A glutamine surrounded by hydrophobic side chains, on a helix near the C-terminus, marked the site where an 81-residue helical minibinder met the bacterial growth inhibitor PemK. Nothing was tested at the bench, so all structures and binding effects here are a model's predictions.

Target sequence: MRRGDIVTVVIQGDYGKPRPALVIQSDLFSDHPSITILPITSDRRDGAPLFRLDVEPDAENGLRLPCQIMVDKAQTVRGEKIGDRIGRLTDDQMVAVNQALALWVGLG

Starting binder: SQEERRKAALEYQQKLQAIRRELEAQADQLTPEDAKRLVLEKAAPAVDEYARKIGRPVARNNVYLMINLEELQEKIARKNQ

The two are predicted to dock like this:
Amino acid sequence: MRRGDIVTVVIQGDYGKPRPALVIQSDLFSDHPSITILPITSDRRDGAPLFRLDVEPDAENGLRLPCQIMVDKAQTVRGEKIGDRIGRLTDDQMVAVNQALALWVGLG
Amino acid sequence: SQEERRKAALEYQQKLQAIRRELEAQADQLTPEDAKRLVLEKAAPAVDEYARKIGRPVARNNVYLMINLEELQEKIARKNQ
């Protein structure tokens, strides 16, 4: 599991469907028992381009629908909450994520 | 207002993305050192405008983080192998 992977995660719910999420934890800490992720939703909203990043489905990312990465909803979850790796963002897409994260956390 | 500052941040982000795309398109004509110089040179006006609009100083070299300069330099180095 590496930074930039799209994985399934079970958040808040014992009945919850696994949801796609983007791994943003540094690879320096890949052996840490917890993983920091950004949730991915197909319930898209307009008007928040600084922290809702559009992503179109493709063969590499494993998404089935147009989605948004929710930069404003970073979560750290236990590793046992992470299911399968379903894909990966491109390096170019990760540049956009890095820019949004920097702005979100005040490094911009 | 906060809305004005968020608009400034969006404009800033878009300008930096455009600068990066421009440099990626020229990657076979650049060295990694060229990329560092050009990023700062091209982005400086955008940094200054952003800082003015949000009402606080912003160091110009913050663009190295925002544009992910090290990854860009690695791409350039690989293309020039």

That glutamine, the target's Q99, shared its helix with D91, D92, V95, N98, A102 and L103. Target loops supplied P49 and L50, along with the tail of G106 to G108. All mutations were in the binder, and each mutant was built on and compared with the template, the best design up to that point.

The first mutant was A46→L + M66→L. In helix 2, A46 had no steady target contact, while M66 in helix 3 lay against the target's L103 and G108 and hydrogen-bonded to Q99 through its backbone. The mutant lost to the template on predicted affinity. It could not be placed on the target with confidence. Branched leucine may have fitted poorly where flexible methionine had been, or the added bulk at 46 may have disturbed the fold.

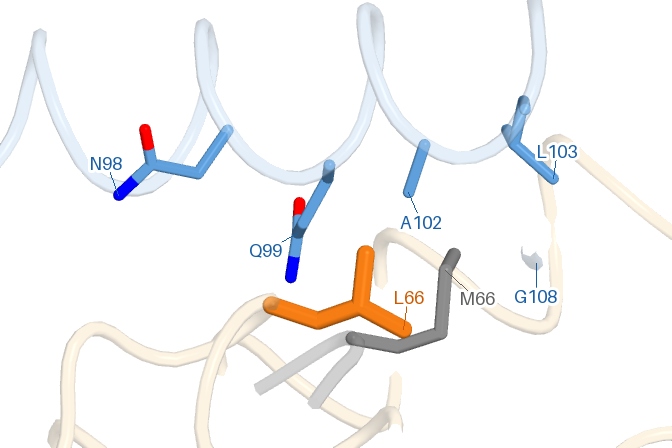
M66→L beside the target's Q99, A102, L103 and G108, with the old side chain gray, the new one orange and target residues blue. Only one of the repeated predictions is pictured each time, with dashes for its possible hydrogen bonds; the text goes by what most predictions agree on, which may be fewer bonds.

Q17→H changed the helix 1 residue that hydrogen-bonded to the target's Q99. The predicted effect on binding was unfavorable, and no reliable pose emerged. Histidine can form hydrogen bonds, but its rigid ring may have been unable to match the geometry of an amide.

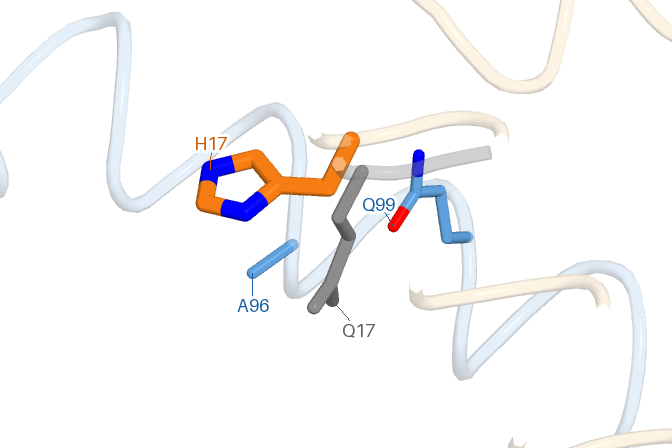
Q17→H with the target's A96 and Q99.

M66→K + E71→K replaced the methionine lying on the target's L103 and G108, and a helix 4 glutamate close to the like-charged D91. With both lysines in place, the target was predicted to be engaged less well than by the template. The binding mode was uncertain. A charge at 66 would be costly to bury against leucine, which could have masked any benefit at 71.

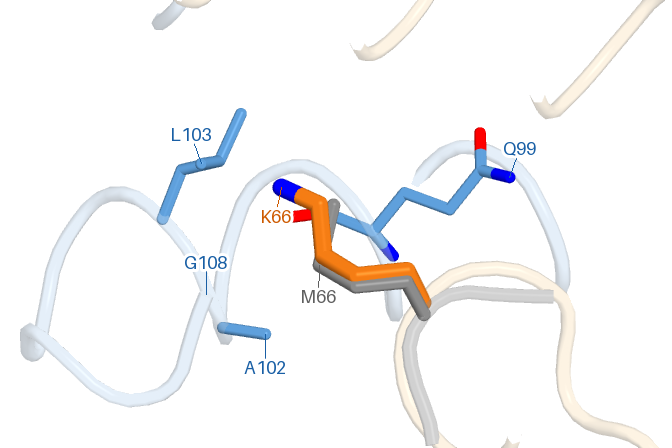
M66→K laid onto the template's pose, near the target's Q99, A102, L103 and G108.

L16→P + R20→Y altered helix 1, where L16 grazed the target's Q99 and R20 rested on V95. Weaker binding was computed, with no dependable pose. Proline lacks the backbone NH that a helix needs, making it the likelier culprit, though the pair was not separated.

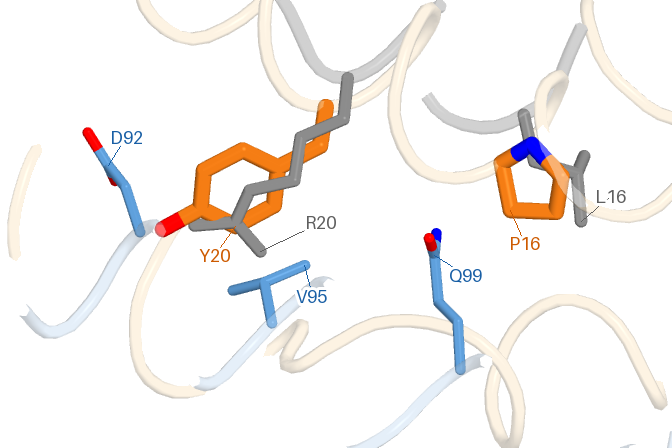
L16→P + R20→Y laid onto the template's pose, with the target's D92, V95 and Q99.

V63→L + L65→I fell in helix 3, where V63 had no steady contact and L65 packed against the target's L107. This mutant beat the template on predicted affinity and replaced it. L63 still made no lasting contact, and I65 only brushed A102 and L107. Elsewhere, the binder's N62 gained packing on the target's G108, while its Q13 lost packing on L103. Helix 3 may have settled differently against the tail, but neither mutation could be credited alone.

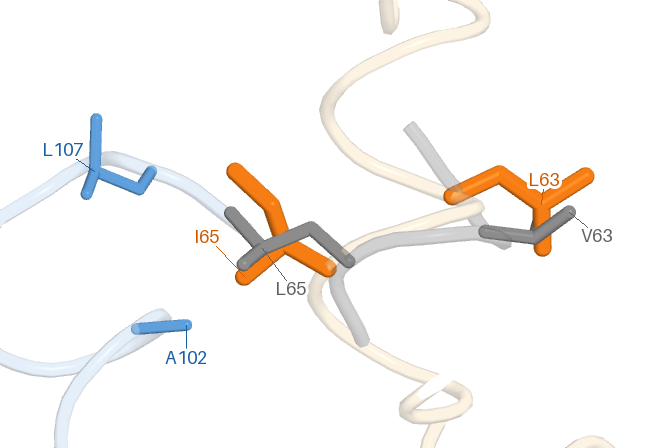
V63→L + L65→I with the target's A102 and L107.

Y50→G + N62→L removed a helix 2 tyrosine that lightly touched the target's L103 and G108, and the asparagine packed on L107 and G108. The predicted effect was strongly unfavorable, and the complex could not be modelled confidently. Glycine could have loosened helix 2 and left a cavity, while leucine offered no polar group to the backbone of the target's tail.

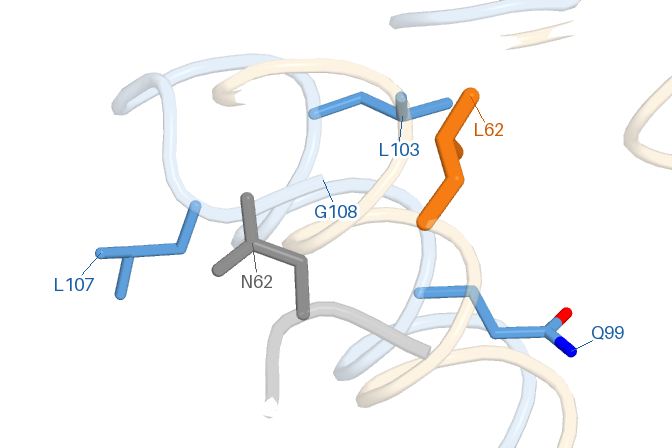
N62→L laid onto the template's pose, near the target's Q99, L103, L107 and G108.

R6→A trimmed the helix 1 arginine that lay against the target's L50. With alanine there, modelled engagement was far worse than the template's. No trustworthy pose remained. Arginine's long aliphatic stem can cover a leucine while its charge stays in water, and a methyl group probably could not stand in for it.

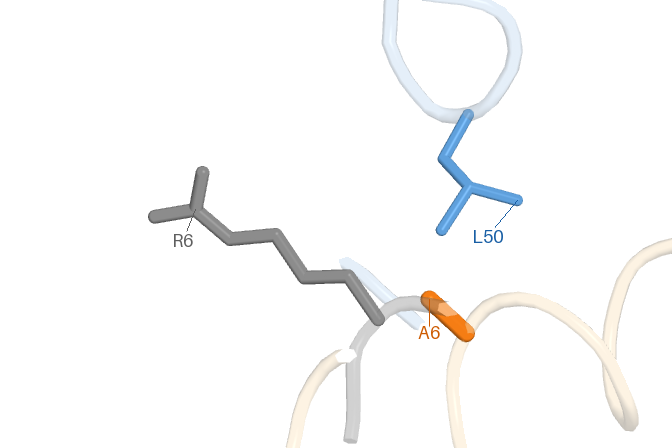
R6→A with the target's L50.

E71→Q neutralized the helix 4 glutamate near the target's D91. Tighter binding was computed, and the mutant became the template. Q71 made light contact with D91 and V95. Since glutamine is about the size of glutamate, the gain most likely came from relieving repulsion at the acidic end of the target's helix.

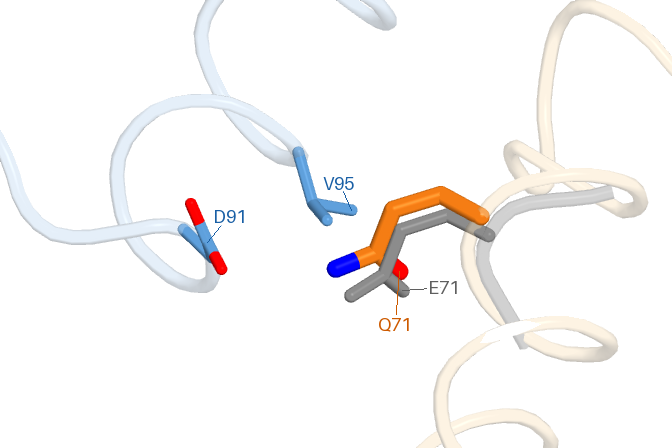
E71→Q with the target's D91 and V95.

Q17→N shortened the binder's hydrogen-bond partner for the target's Q99 by one methylene. The mutant won on predicted affinity and was carried forward. N17 kept the bond to Q99, so the contacts alone did not explain the gain. A shorter amide with less freedom to lose may have suited the gap better than either glutamine or histidine.

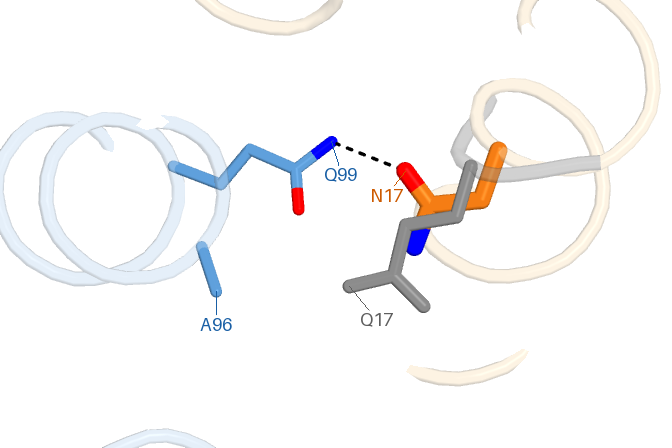
Q17→N with the target's A96 and Q99.

N17→L + R20→D replaced that asparagine and the arginine resting on the target's V95. The effect on predicted binding was severely unfavorable, and the model found no convincing placement. Leucine's side chain could not hydrogen-bond to Q99, and aspartate would cover V95 poorly while bringing negative charge toward D92. Either could have accounted for the loss.

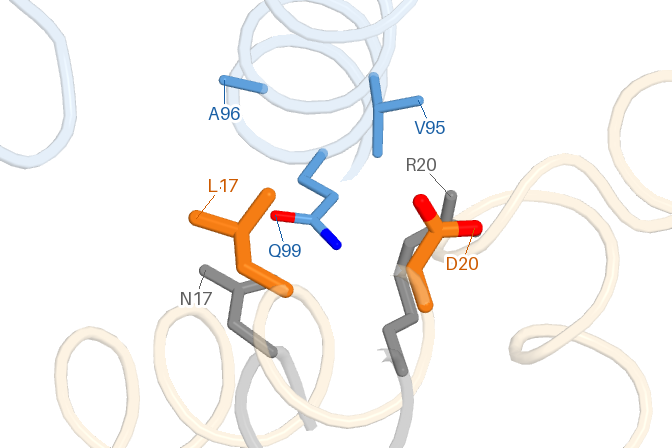
N17→L + R20→D with the target's V95, A96 and Q99.

R6→F put an aromatic ring in place of the arginine on the target's L50. The target was predicted to be engaged much less well than by the template. F6 still packed on L50, so the contacts left the drop unexplained. Together with the alanine result, it suggested that arginine's flexibility or charge mattered beyond hydrophobic cover.

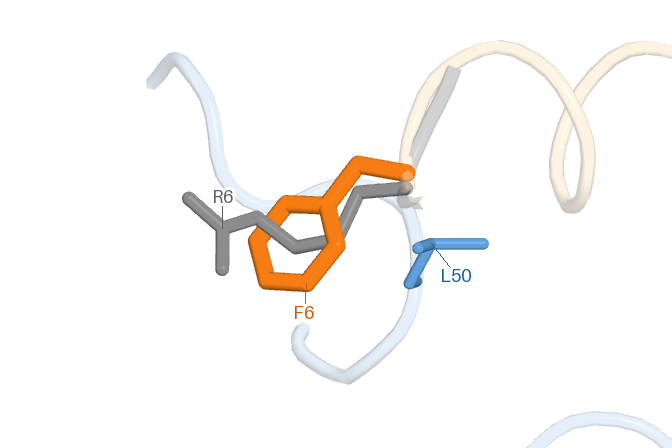
R6→F with the target's L50.

L10→M changed the helix 1 leucine packed against the target's P49 and L50. Computed binding was essentially unaltered, and the template was kept. M10 reached the same residues, although the binder's N68 lost its packing on the target's N98. This spot apparently accepted either hydrophobic side chain of similar size.

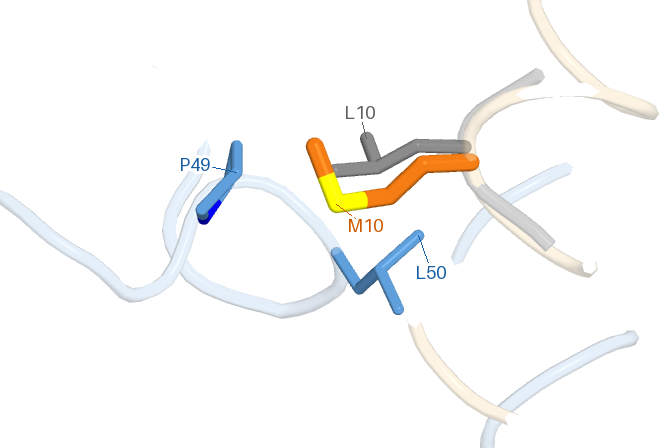
L10→M with the target's P49 and L50.

E4→A + R20→Y combined a helix 1 position without steady contact and the arginine on the target's V95. The mutant fell behind the template on predicted affinity. A4 made no stable contact and Y20 still covered V95, while the binder's Q13 regained packing on L103 and its Q71 hydrogen-bonded to the backbone of D91. These added contacts did not account for a loss. Arginine's charge may have been useful near the target's aspartates, though E4→A could also have contributed.

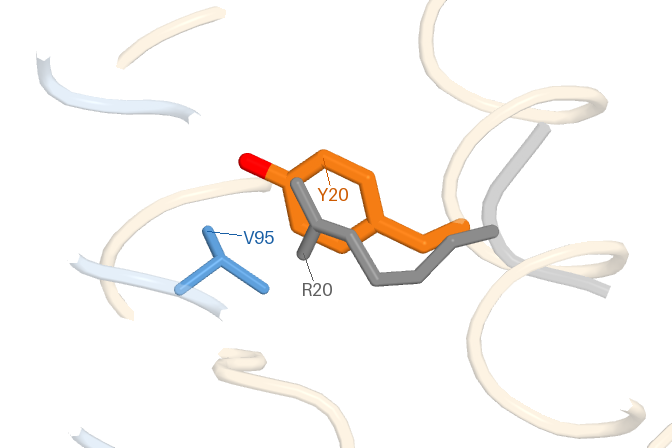
R20→Y with the target's V95.

R6→L + N62→S changed the arginine on the target's L50 and the asparagine that packed on L107 and G108 and, in this template, hydrogen-bonded to the G108 backbone. The predicted effect was unfavorable. L6 stayed on L50, but S62 only skimmed L107 and G108, and the hydrogen bond was gone. Serine was probably too short, although the earlier results at 6 made the loss of arginine just as suspect.

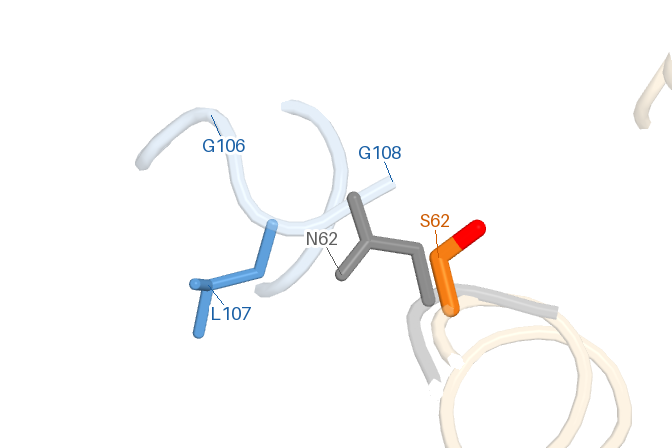
N62→S with the target's G106, L107 and G108.

V58→L enlarged a binder loop residue that just reached the target's G108. With leucine there, modelled engagement was poorer than the template's. L58 held no steady contact, and the binder also lost the packing of N62 on L107 and of N68 on N98. The larger side chain may have nudged the neighboring helix 3 out of position.

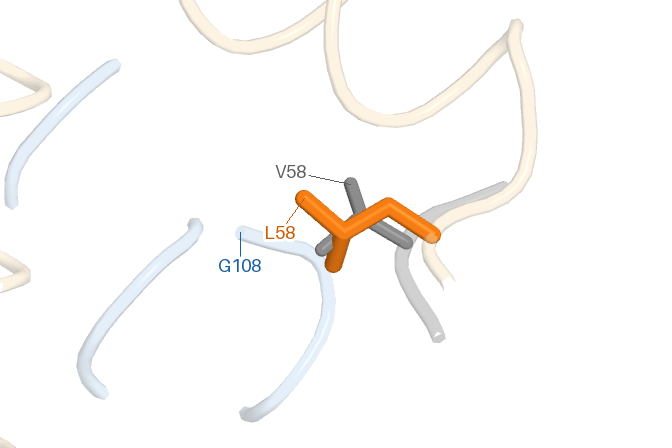
V58→L with the target's G108.

R5→K + Q13→I lay in helix 1, where R5 had no steady contact and Q13 lightly touched the target's L50, Q99 and L103. Tighter binding was computed, and this mutant became the template. K5 made no lasting contact either, and I13 touched the same residues just as lightly. A nonpolar side chain plausibly suited the neighboring leucines, but the contacts showed no clear cause and neither mutation was tried alone.

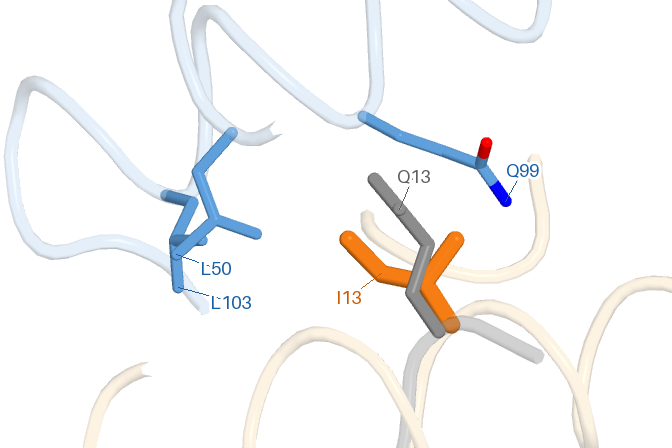
Q13→I with the target's L50, Q99 and L103.

I65→V + L69→I changed the helix 3 isoleucine that brushed the target's A102 and L107, and a helix 4 leucine with no steady contact. The mutant lost heavily on predicted affinity. V65 packed on A102 but no longer touched L107, and the binder's N62 gained a hydrogen bond to the L107 backbone. Valine may have been too small to bridge the target's helix and tail, or the β-branched I69 may have upset the binder's own packing.

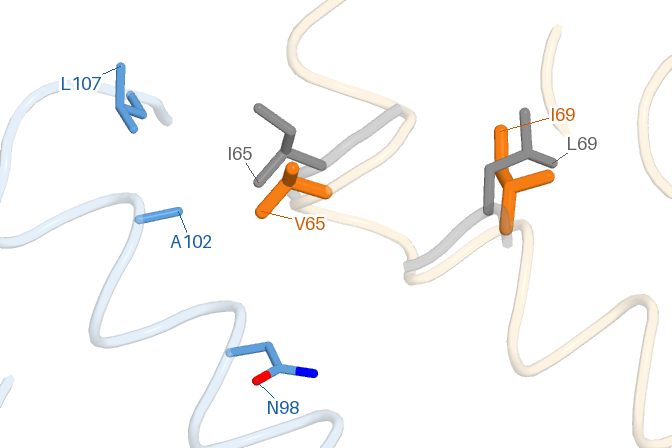
I65→V + L69→I with the target's N98, A102 and L107.

The best design overall carried R5→K + Q13→I + Q17→N + V63→L + L65→I + E71→Q. It was predicted to bind far better than the starting binder, with a confidently modelled interface.

Final binder: SQEEKRKAALEYIQKLNAIRRELEAQADQLTPEDAKRLVLEKAAPAVDEYARKIGRPVARNNLYIMINLEQLQEKIARKNQ

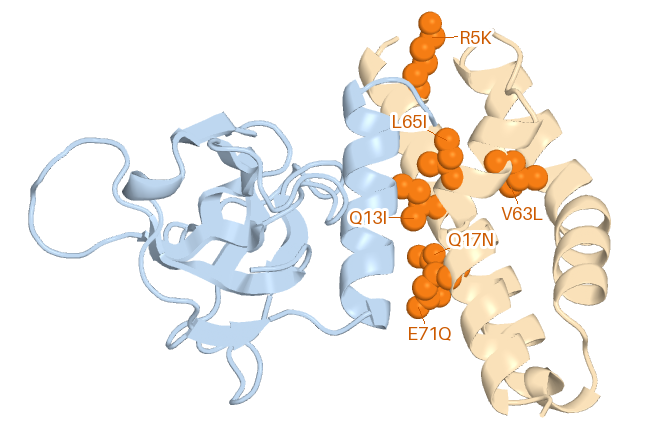
The final complex, with the target pale blue, the binder pale orange and side chains that differ from the start as orange spheres.

The predictions favored a binder that met the target's Q99 with a short amide, N17, and with the backbone of M66, whose side chain lay on Q99 and G108. On the patch formed by P49, L50 and L103, they favored A9, leucine or methionine at 10, and specifically arginine at 6. Along the target's helix, the binder's R20 covered V95, and N68 hydrogen-bonded to N98 and the V95 backbone. Neutral Q71 and positive K75 paired with the target's D92, although the binder's E24 remained an untested like charge nearby. At the tail, the favored arrangement had N62 packing on L107 and G108 and bonding to the G108 backbone, supported by V58 and I65.

Single mutations argued against alanine or phenylalanine at 6, histidine at 17, leucine at 58 and glutamate at 71. Paired mutations, less conclusively, warned against proline or glycine within the helices, against shrinking 65, and against replacing R20, N62 or M66.